The starting design was a 71-residue helical minibinder that laid its second and third helices against two helices and the adjoining loops of its target, a DUF5615 domain-containing protein from the DPANN group. All structures here were modeled, and the effects on binding are estimates that no experiment has checked.

Target sequence: MSPSEFLLDENIPKSVKQFIESAGFKVKYMPKGVMNSKAASLARETASVFVSRDSDFLNTSRFPPKQFSGMIIFAIHPPKPEKLVRTLSLFLSEVNEFEGRLFVIGEEGFEIIEG

Starting design: MTTEEKLEKLGKKFLKQIDNGEKFDKKEAKEFQNLMKEAYKEGKKSYSKGMSKKDAIEILLVLFEFLQKNQ

Co-folded model of the target and the binder:
């Protein structure tokens, strides 16, 4: 299995990036100020697992999960960094394959939306 | 020792410390993080027959939070 690389939307806290790195994954931030369509293009082009808090990415007509190497959308309000890290850790402990799937991570678990 | 064997040994130690409410050693916590990175770079799983991925990630979270508090 090829190692997964994560690509984070700009509004994802630094501690989330640090946690992903500590788990051994490569991770980068999306360039600042890019629009959602460009962010999606970059994620597809780099075959990265895309991480965001923006509910626009839940629109599967605009962002078909099958076109991505994985999408993880946090639905946690307020998005406290420590909550994001904790819920992501539970997610990573359960999920090994991201390709073609949209994951929605909430306070108590996650949902899988296949394209 | 292999990276996987080191992870298992240190991981079992941390699991016992977590269960007993014992303090962690900062140097050992950082070592565990480095071993996770090494295992990933080697294309190996982050777990062994004696330690599941779930256990490894759970330990990692606890150590991550510990290190955040202790700079």
């Amino acid at each position: 299995m090829s190692p997964s690389e994560f690509l984070l939307d700009e509004n994802i806290p630094k501690s989330v990036k640090q946690f992903i790195e500590s788990a051994g994954f490569k991770v980068k931030y999306m360039p600042k100020g890019v629009m959602n369509s460009k962010a999606a293009s970059l994620a597809r082009e780099t075959a990265s697992v895309f991480v965001s808090r923006d509910s626009d990415f839940l629109n599967t007509s605009r962002f078909p999960p099958k076109q991505f190497s994985g999408m993880i959308i946090f639905a946690i309000h307020p998005p406290k960094p420590e909550k994001l890290v904790r819920t992501l850790s539970l997610f990573l402990s359960e999920v090994n394959e991201f390709e073609g799937r949209l994951f929605v991570i909430g306070e108590e678990g996650f949902e899988i939306i296949e394209g | 020792m292999t990276t996987e064997e080191k992870l298992e040994k240190l991981g079992k130690k941390f699991l016992k410390q977590i269960d007993n409410g014992e303090k962690f050693d900062k140097k050992e916590a950082k070592e565990f993080q480095n071993l996770m990175k090494e295992a990933y770079k080697e294309g190996k799983k982050s777990y062994s027959k004696g330690m599941s991925k779930k256990d490894a990630i759970e330990i990692l979270l606890v150590l991550f939070e510990f290190l955040q508090k202790n700079q």

On binder helix 3, Leu60, Leu61 and Phe64 surrounded target Phe19, Ile57 lay against target Ser89 and Ser93, and Glu65 formed a salt bridge with target Arg86. Binder helix 2 set Gln33, Met36 and Tyr40 along the target stretch from Ser22 to Phe25. Each variant placed substitutions in the working design, meaning the best binder so far.

The first variant combined p.Gln33Met and p.Gln68Arg. Gln33 had rested on target Ser22, while Gln68 grazed target Ser15 and Gln18. Predicted affinity decreased. Arg68 hydrogen-bonded to target Gln18, but Met33 hardly reached Ser22, and the new bond apparently did not repay the pair's costs.

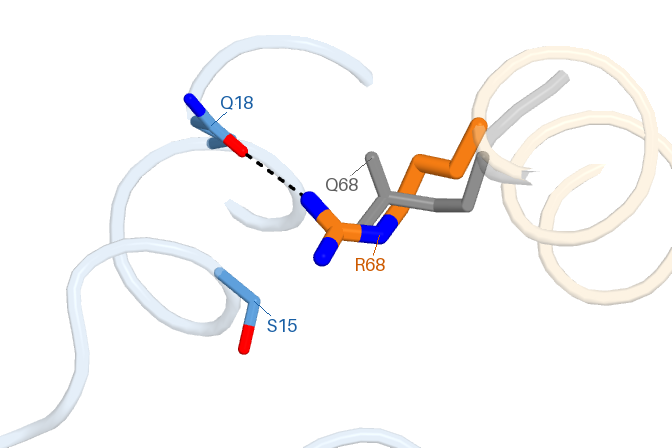
Substitution p.Gln68Arg beside target Ser15 and Gln18, with the old side chain gray, the new one orange and target residues blue. Only one of the repeated predictions is pictured each time, with dashes for its possible hydrogen bonds; the text goes by what most predictions agree on, which may be fewer bonds.

Next came p.Lys53Leu with p.Phe64Tyr. Lys53 had hydrogen-bonded to target Asn96 and the backbone of Leu92 and Val95; Phe64 had contacted target Ser15, Gln18, Phe19 and Val85. By the model, this variant was far less likely to bind, and it could not be placed reliably. Losing lysine's hydrogen bonds or burying tyrosine's hydroxyl could each have been responsible.

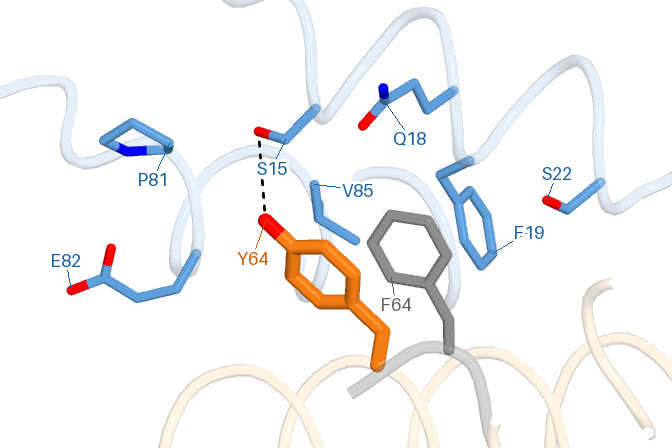
Substitution p.Phe64Tyr among target Ser15, Gln18, Phe19 and Val85.

The pair p.Lys37Ala and p.Phe64Asn replaced the same ring and a lysine that skimmed target Glu21, Ser22 and Gly24. It was predicted to destabilize the complex severely. No dependable binding arrangement emerged, plausibly because a small polar amide could not cover target Phe19 and Val85.

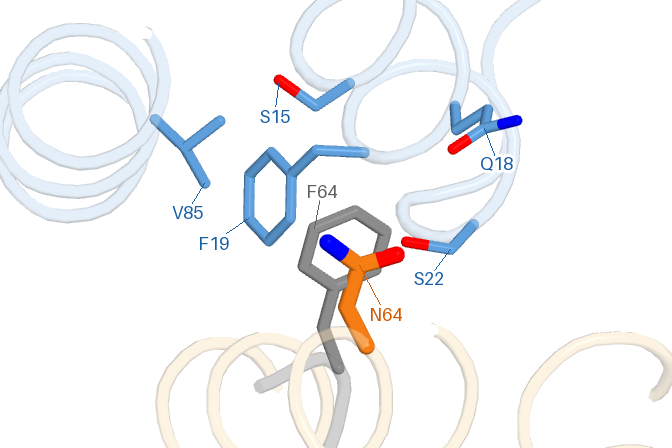
Substitution p.Phe64Asn near target Gln18, Phe19 and Val85.

With p.Tyr40Gln and p.Ile57Phe, the binder exchanged a tyrosine lying on target Pro3, Gly24 and Phe25 and an isoleucine lying on target Ser89 and Ser93. Predicted affinity increased greatly, and this became the working design. Gln40 retained target Gly24 and Phe25, while Phe57 reached target Ala23, Leu92 and Ser93. Binder Lys37 and Lys53 also settled against target Gly24 and Ser93, respectively. The larger side chain at 57 may have filled space between the target helices, although neither substitution was tested alone.

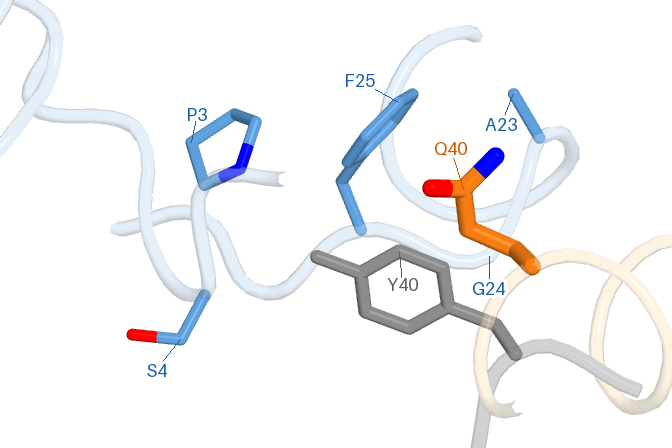
Substitution p.Tyr40Gln beside target Pro3, Gly24 and Phe25.

The following variant carried p.Met36Phe and p.Lys41Arg. Met36 now only brushed target Ser22 and Ala23, and Lys41 had no lasting contact. The pair was predicted to stabilize the complex and was carried forward. Phe36 pressed against target Ala23, which binder Phe57 relinquished, and Arg41 met target Gly24. A rigid ring and a longer basic side chain probably seated helix 2 more fully.

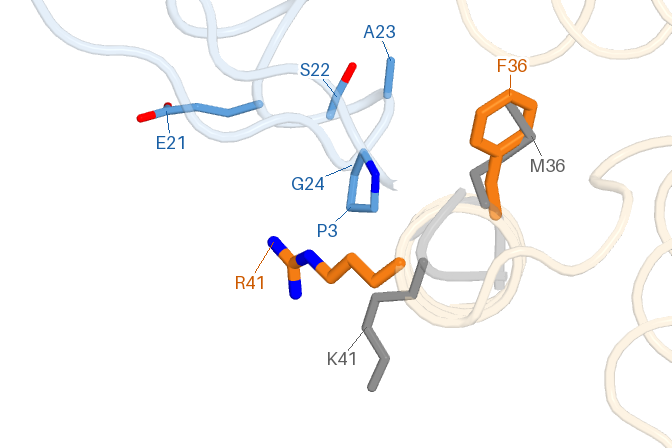
Substitutions p.Met36Phe and p.Lys41Arg along target Ser22, Ala23 and Gly24.

On helix 3, p.Leu61Glu and p.Glu65Phe replaced the leucine touching target Phe19, Arg86 and Ser89 and the glutamate paired with that arginine. Predicted affinity decreased, so the working design stood. Glu61 took over the salt bridge and hydrogen-bonded to target Ser89, while Phe65 lay on target Glu82, Val85 and Arg86. Position 61 lost target Phe19, however, suggesting that the polar gains could not replace hydrophobic cover.

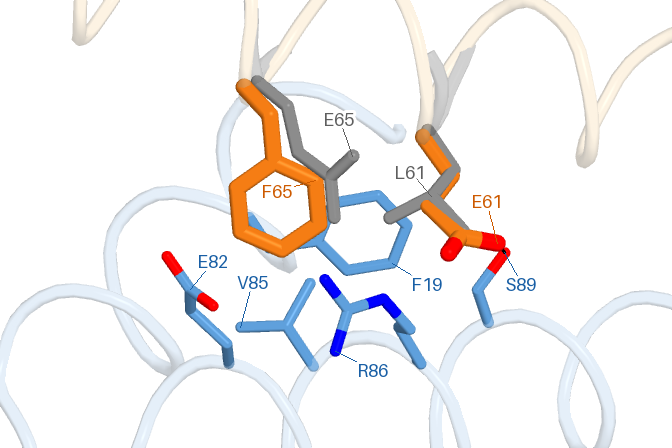
Substitutions p.Leu61Glu and p.Glu65Phe near target Phe19, Arg86 and Ser89.

Pairing p.Gln33Met with p.Glu65Phe altered the residues that met target Ser22 and Arg86. The model found binding about as likely as before, and neither was kept. Phe65 again covered target Glu82, Val85 and Arg86, and binder Leu61 gained Val85. Meanwhile, Met33 only grazed target Ser22 and binder Gln40 left target Gly24 and Phe25, so gains and losses may have canceled.

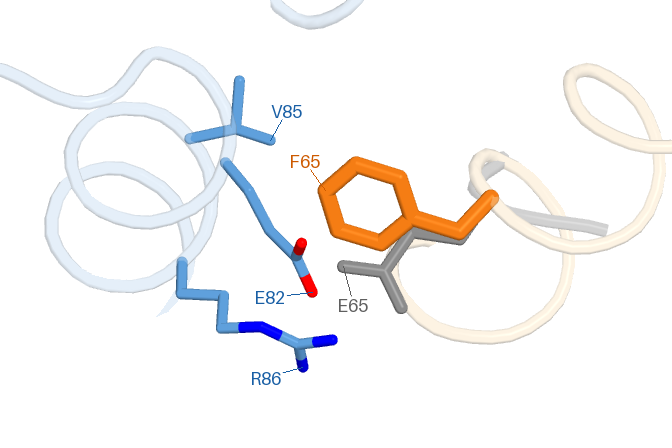
Substitution p.Glu65Phe facing target Glu82, Val85 and Arg86.

Another variant joined p.Tyr47Phe, at a loop position without stable target contact, to p.Leu61Glu, at the leucine on target Phe19. It was predicted to destabilize the complex greatly. Phe47 remained unengaged. Glu61 formed a salt bridge with target Arg86 but missed Phe19, and binder Glu65 lost its own bridge, perhaps because neighboring carboxylates competed for one arginine.

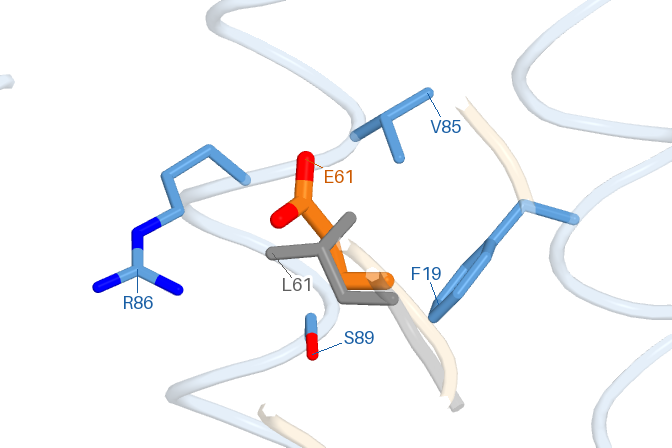
Substitution p.Leu61Glu among target Phe19, Val85, Arg86 and Ser89.

The substitutions p.Phe14Leu, in helix 1, and p.Ser46Asn, in a loop, changed residues with no persistent hold on the target. Predicted affinity was essentially unchanged, and they were not adopted. Neither new residue engaged the target, which likely explained the indifference.

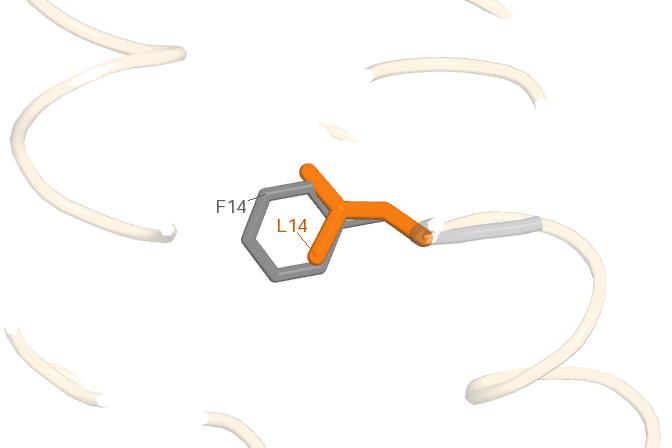
Substitution p.Phe14Leu, with no target residue near enough to draw.

In p.Phe36Val with p.Phe64Ala, smaller side chains replaced the ring on target Ala23 and the ring on target Gln18, Phe19 and Val85. Binding became much less likely, by the model. Neither replacement held a contact. Binder Phe57 picked up target Phe19 and Ala23, but this apparently could not offset the missing aromatic surface.

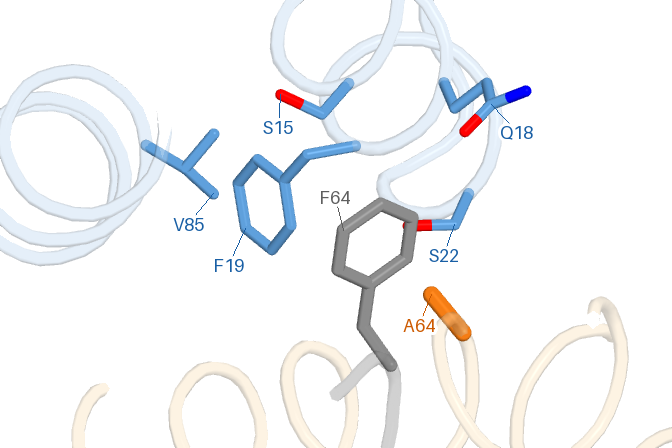
Substitution p.Phe64Ala opposite target Gln18, Phe19 and Val85.

Combining p.Gln33Met and p.Leu61Glu revisited the glutamine on target Ser22 and the leucine on target Phe19, Arg86 and Ser89. Predicted affinity decreased sharply. Glu61 touched the latter two without a salt bridge and lost Phe19, while Met33 skimmed Ser22. Because Met33 had been tolerated alongside Phe65, glutamate was the likelier cause.

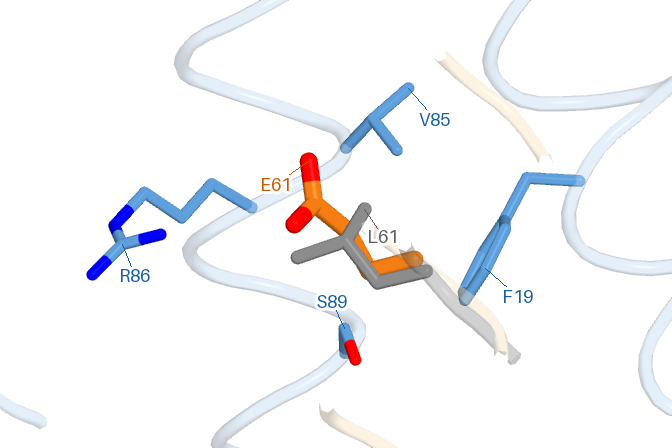
Substitution p.Leu61Glu beside target Phe19, Arg86 and Ser89.

On helix 2, p.Phe36Glu and p.Gln40Val changed two residues touching target Ala23, with Gln40 also spanning target Gly24 and Phe25. Strong destabilization of the complex was predicted. Glu36 still met Ala23, Val40 kept only Gly24, and binder Leu60 and Leu61 both lost target Phe19. A charge against a methyl group, together with a shorter neighbor, may have unsettled the central packing.

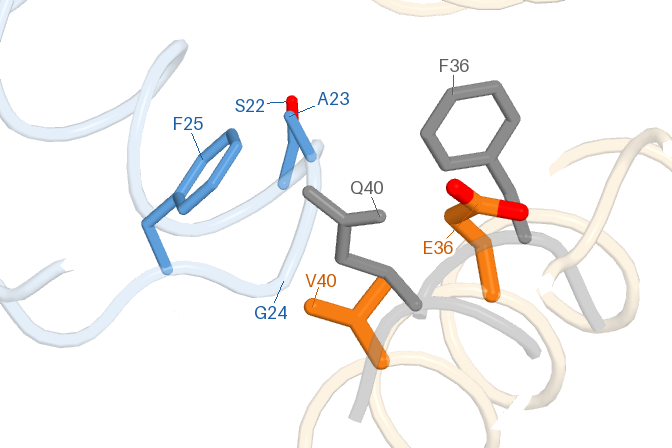
Substitutions p.Gln40Val and p.Phe36Glu along target Ser22 through Phe25.

The same glutamine was changed by p.Gln40Phe, accompanied by p.Lys54Ala at a lysine that lightly touched target Leu90 and Ser93. The model made this variant less likely to bind. Phe40 contacted target Pro3, Gly24 and Phe25, as the original tyrosine had, and binder Arg41 hydrogen-bonded to the Gly24 backbone. Yet position 40 lost target Ala23 and binder Gln33 lost target Ser22, hinting that a ring here seated helix 2 less well.

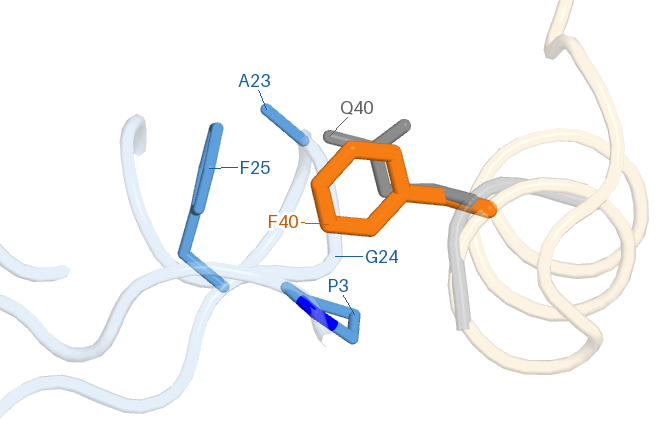
Substitution p.Gln40Phe near target Pro3, Ala23, Gly24 and Phe25.

Then p.Gln33Met, at the contact with target Ser22, was tried with p.Glu58Arg, at a helix 3 position lacking a regular target partner. Predicted affinity stayed about level, leaving the working design in place. Arg58 found no partner, Met33 scarcely met Ser22, and binder Gln40 lost target Gly24 and Phe25. The contacts did not explain why this cost so little.

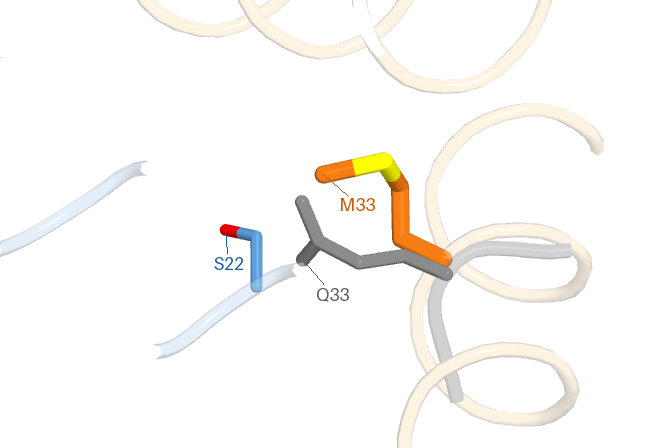
Substitution p.Gln33Met next to target Ser22.

A variant with p.Leu15Lys and p.Glu65Phe replaced a helix 1 leucine outside the interface and the salt-bridge partner of target Arg86. The complex was predicted to be about equally stable, and the pair was dropped. Lys15 stayed off the target, Phe65 met target Glu82 and Val85, and binder Leu61 added Val85. Nonpolar contact seemingly compensated for the ion pair.

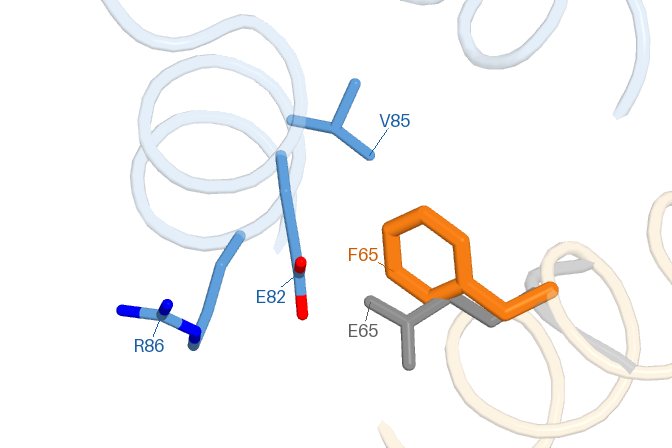
Substitution p.Glu65Phe alongside target Glu82, Val85 and Arg86.

The charge reversal p.Glu38Lys, at a helix 2 site without sustained target contact, was also paired with p.Glu65Phe opposite target Arg86. Modeled affinity hardly moved, and the working design was retained. Lys38 made no lasting contact, while Phe65 rested on target Glu82, Val85 and Arg86, again suggesting an even trade.

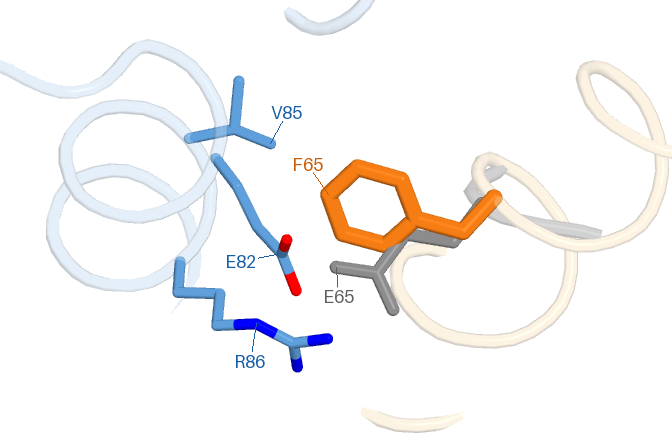
Substitution p.Glu65Phe with target Glu82, Val85 and Arg86.

In p.Lys37Phe with p.Gln40Asn, the outgoing lysine had lain on target Ser22 and Gly24, and the glutamine on target Ala23 through Phe25. These substitutions were predicted to destabilize the complex. Phe37 added target Glu21, and Asn40 hydrogen-bonded to the target Ala23 backbone but no longer reached Gly24 or Phe25. Binder Leu60 also lost target Ser22. Either the shorter amide or the new ring might have disturbed the fit.

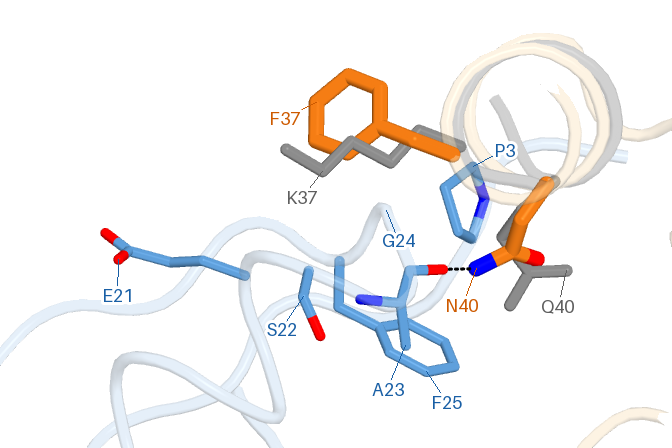
Substitutions p.Gln40Asn and p.Lys37Phe along target Glu21 through Phe25.

The substitutions p.Gln33Ser and p.Phe36Leu shortened the residues resting on target Ser22 and Ala23. A large decrease in predicted affinity followed. Ser33 hydrogen-bonded to the Ser22 backbone, but Leu36 only brushed Ala23 and binder Leu61 lost target Phe19. Position 36 may have needed a ring's breadth as well as hydrophobicity.

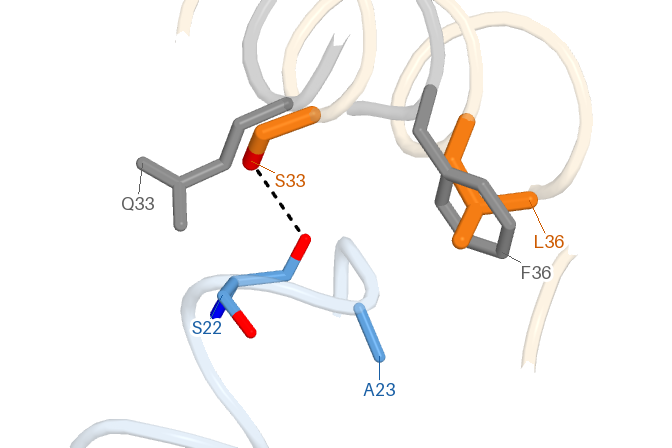
Substitutions p.Phe36Leu and p.Gln33Ser beside target Ser22 and Ala23.

Back on helix 3, p.Phe57Glu was combined with p.Gln68His. Phe57 had lain against target Leu92 and Ser93 with a backbone hydrogen bond to Ser89, and Gln68 had hydrogen-bonded to target Gln18. The variant was far less likely to bind, by the model, and yielded no trustworthy placement. Burying a carboxylate beside target Leu92 was a plausible cause, though His68 may have contributed.

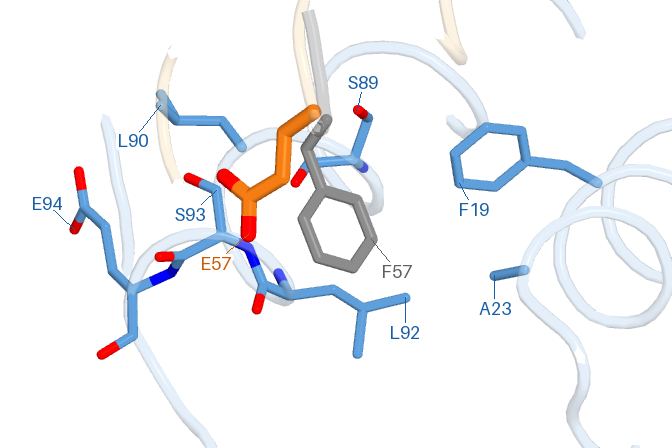
Substitution p.Phe57Glu, overlaid on the working design's pose, near target Ser89, Leu92 and Ser93.

The best design overall carried p.Met36Phe, p.Tyr40Gln, p.Lys41Arg and p.Ile57Phe. Its interface was modeled with confidence, and its predicted affinity was far above that of the start.

Final design: MTTEEKLEKLGKKFLKQIDNGEKFDKKEAKEFQNLFKEAQREGKKSYSKGMSKKDAFEILLVLFEFLQKNQ

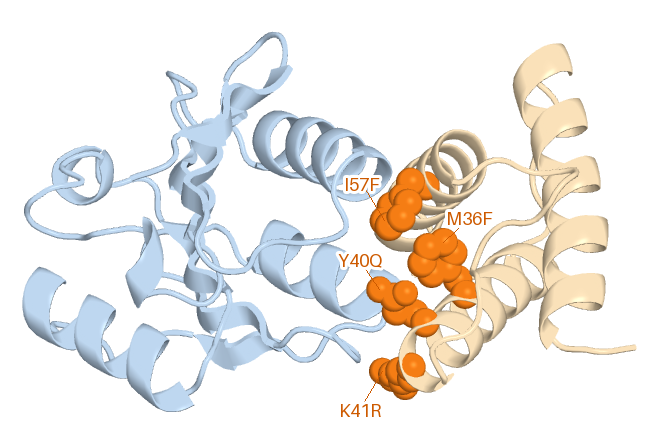
The whole final complex, with the target pale blue, the binder pale orange and side chains that differ from the start as orange spheres.

For this target, the predictions favored a hydrophobic face on binder helix 3, with Phe57 against target Leu92 and Ser93, and Leu60, Leu61 and Phe64 around target Phe19. On binder helix 2, they favored a broad ring at 36 over target Ala23, glutamine at 40 along target Ala23 through Phe25, and long side chains at 37 and 41 against target Gly24. Binder Lys53 and Gln68 supplied flanking hydrogen bonds to the target's Leu92 backbone and Gln18, while position 65 accepted glutamate or phenylalanine.

The predictions argued against acidic residues at binder positions 36, 57 and 61, smaller side chains at 36, and small or more polar replacements for Phe64. Because substitutions came in pairs, these individual preferences remained inferences, with the case against Glu61 the best supported. New hydrogen bonds or salt bridges did not rescue predicted affinity in any variant that gave up packing around target Phe19.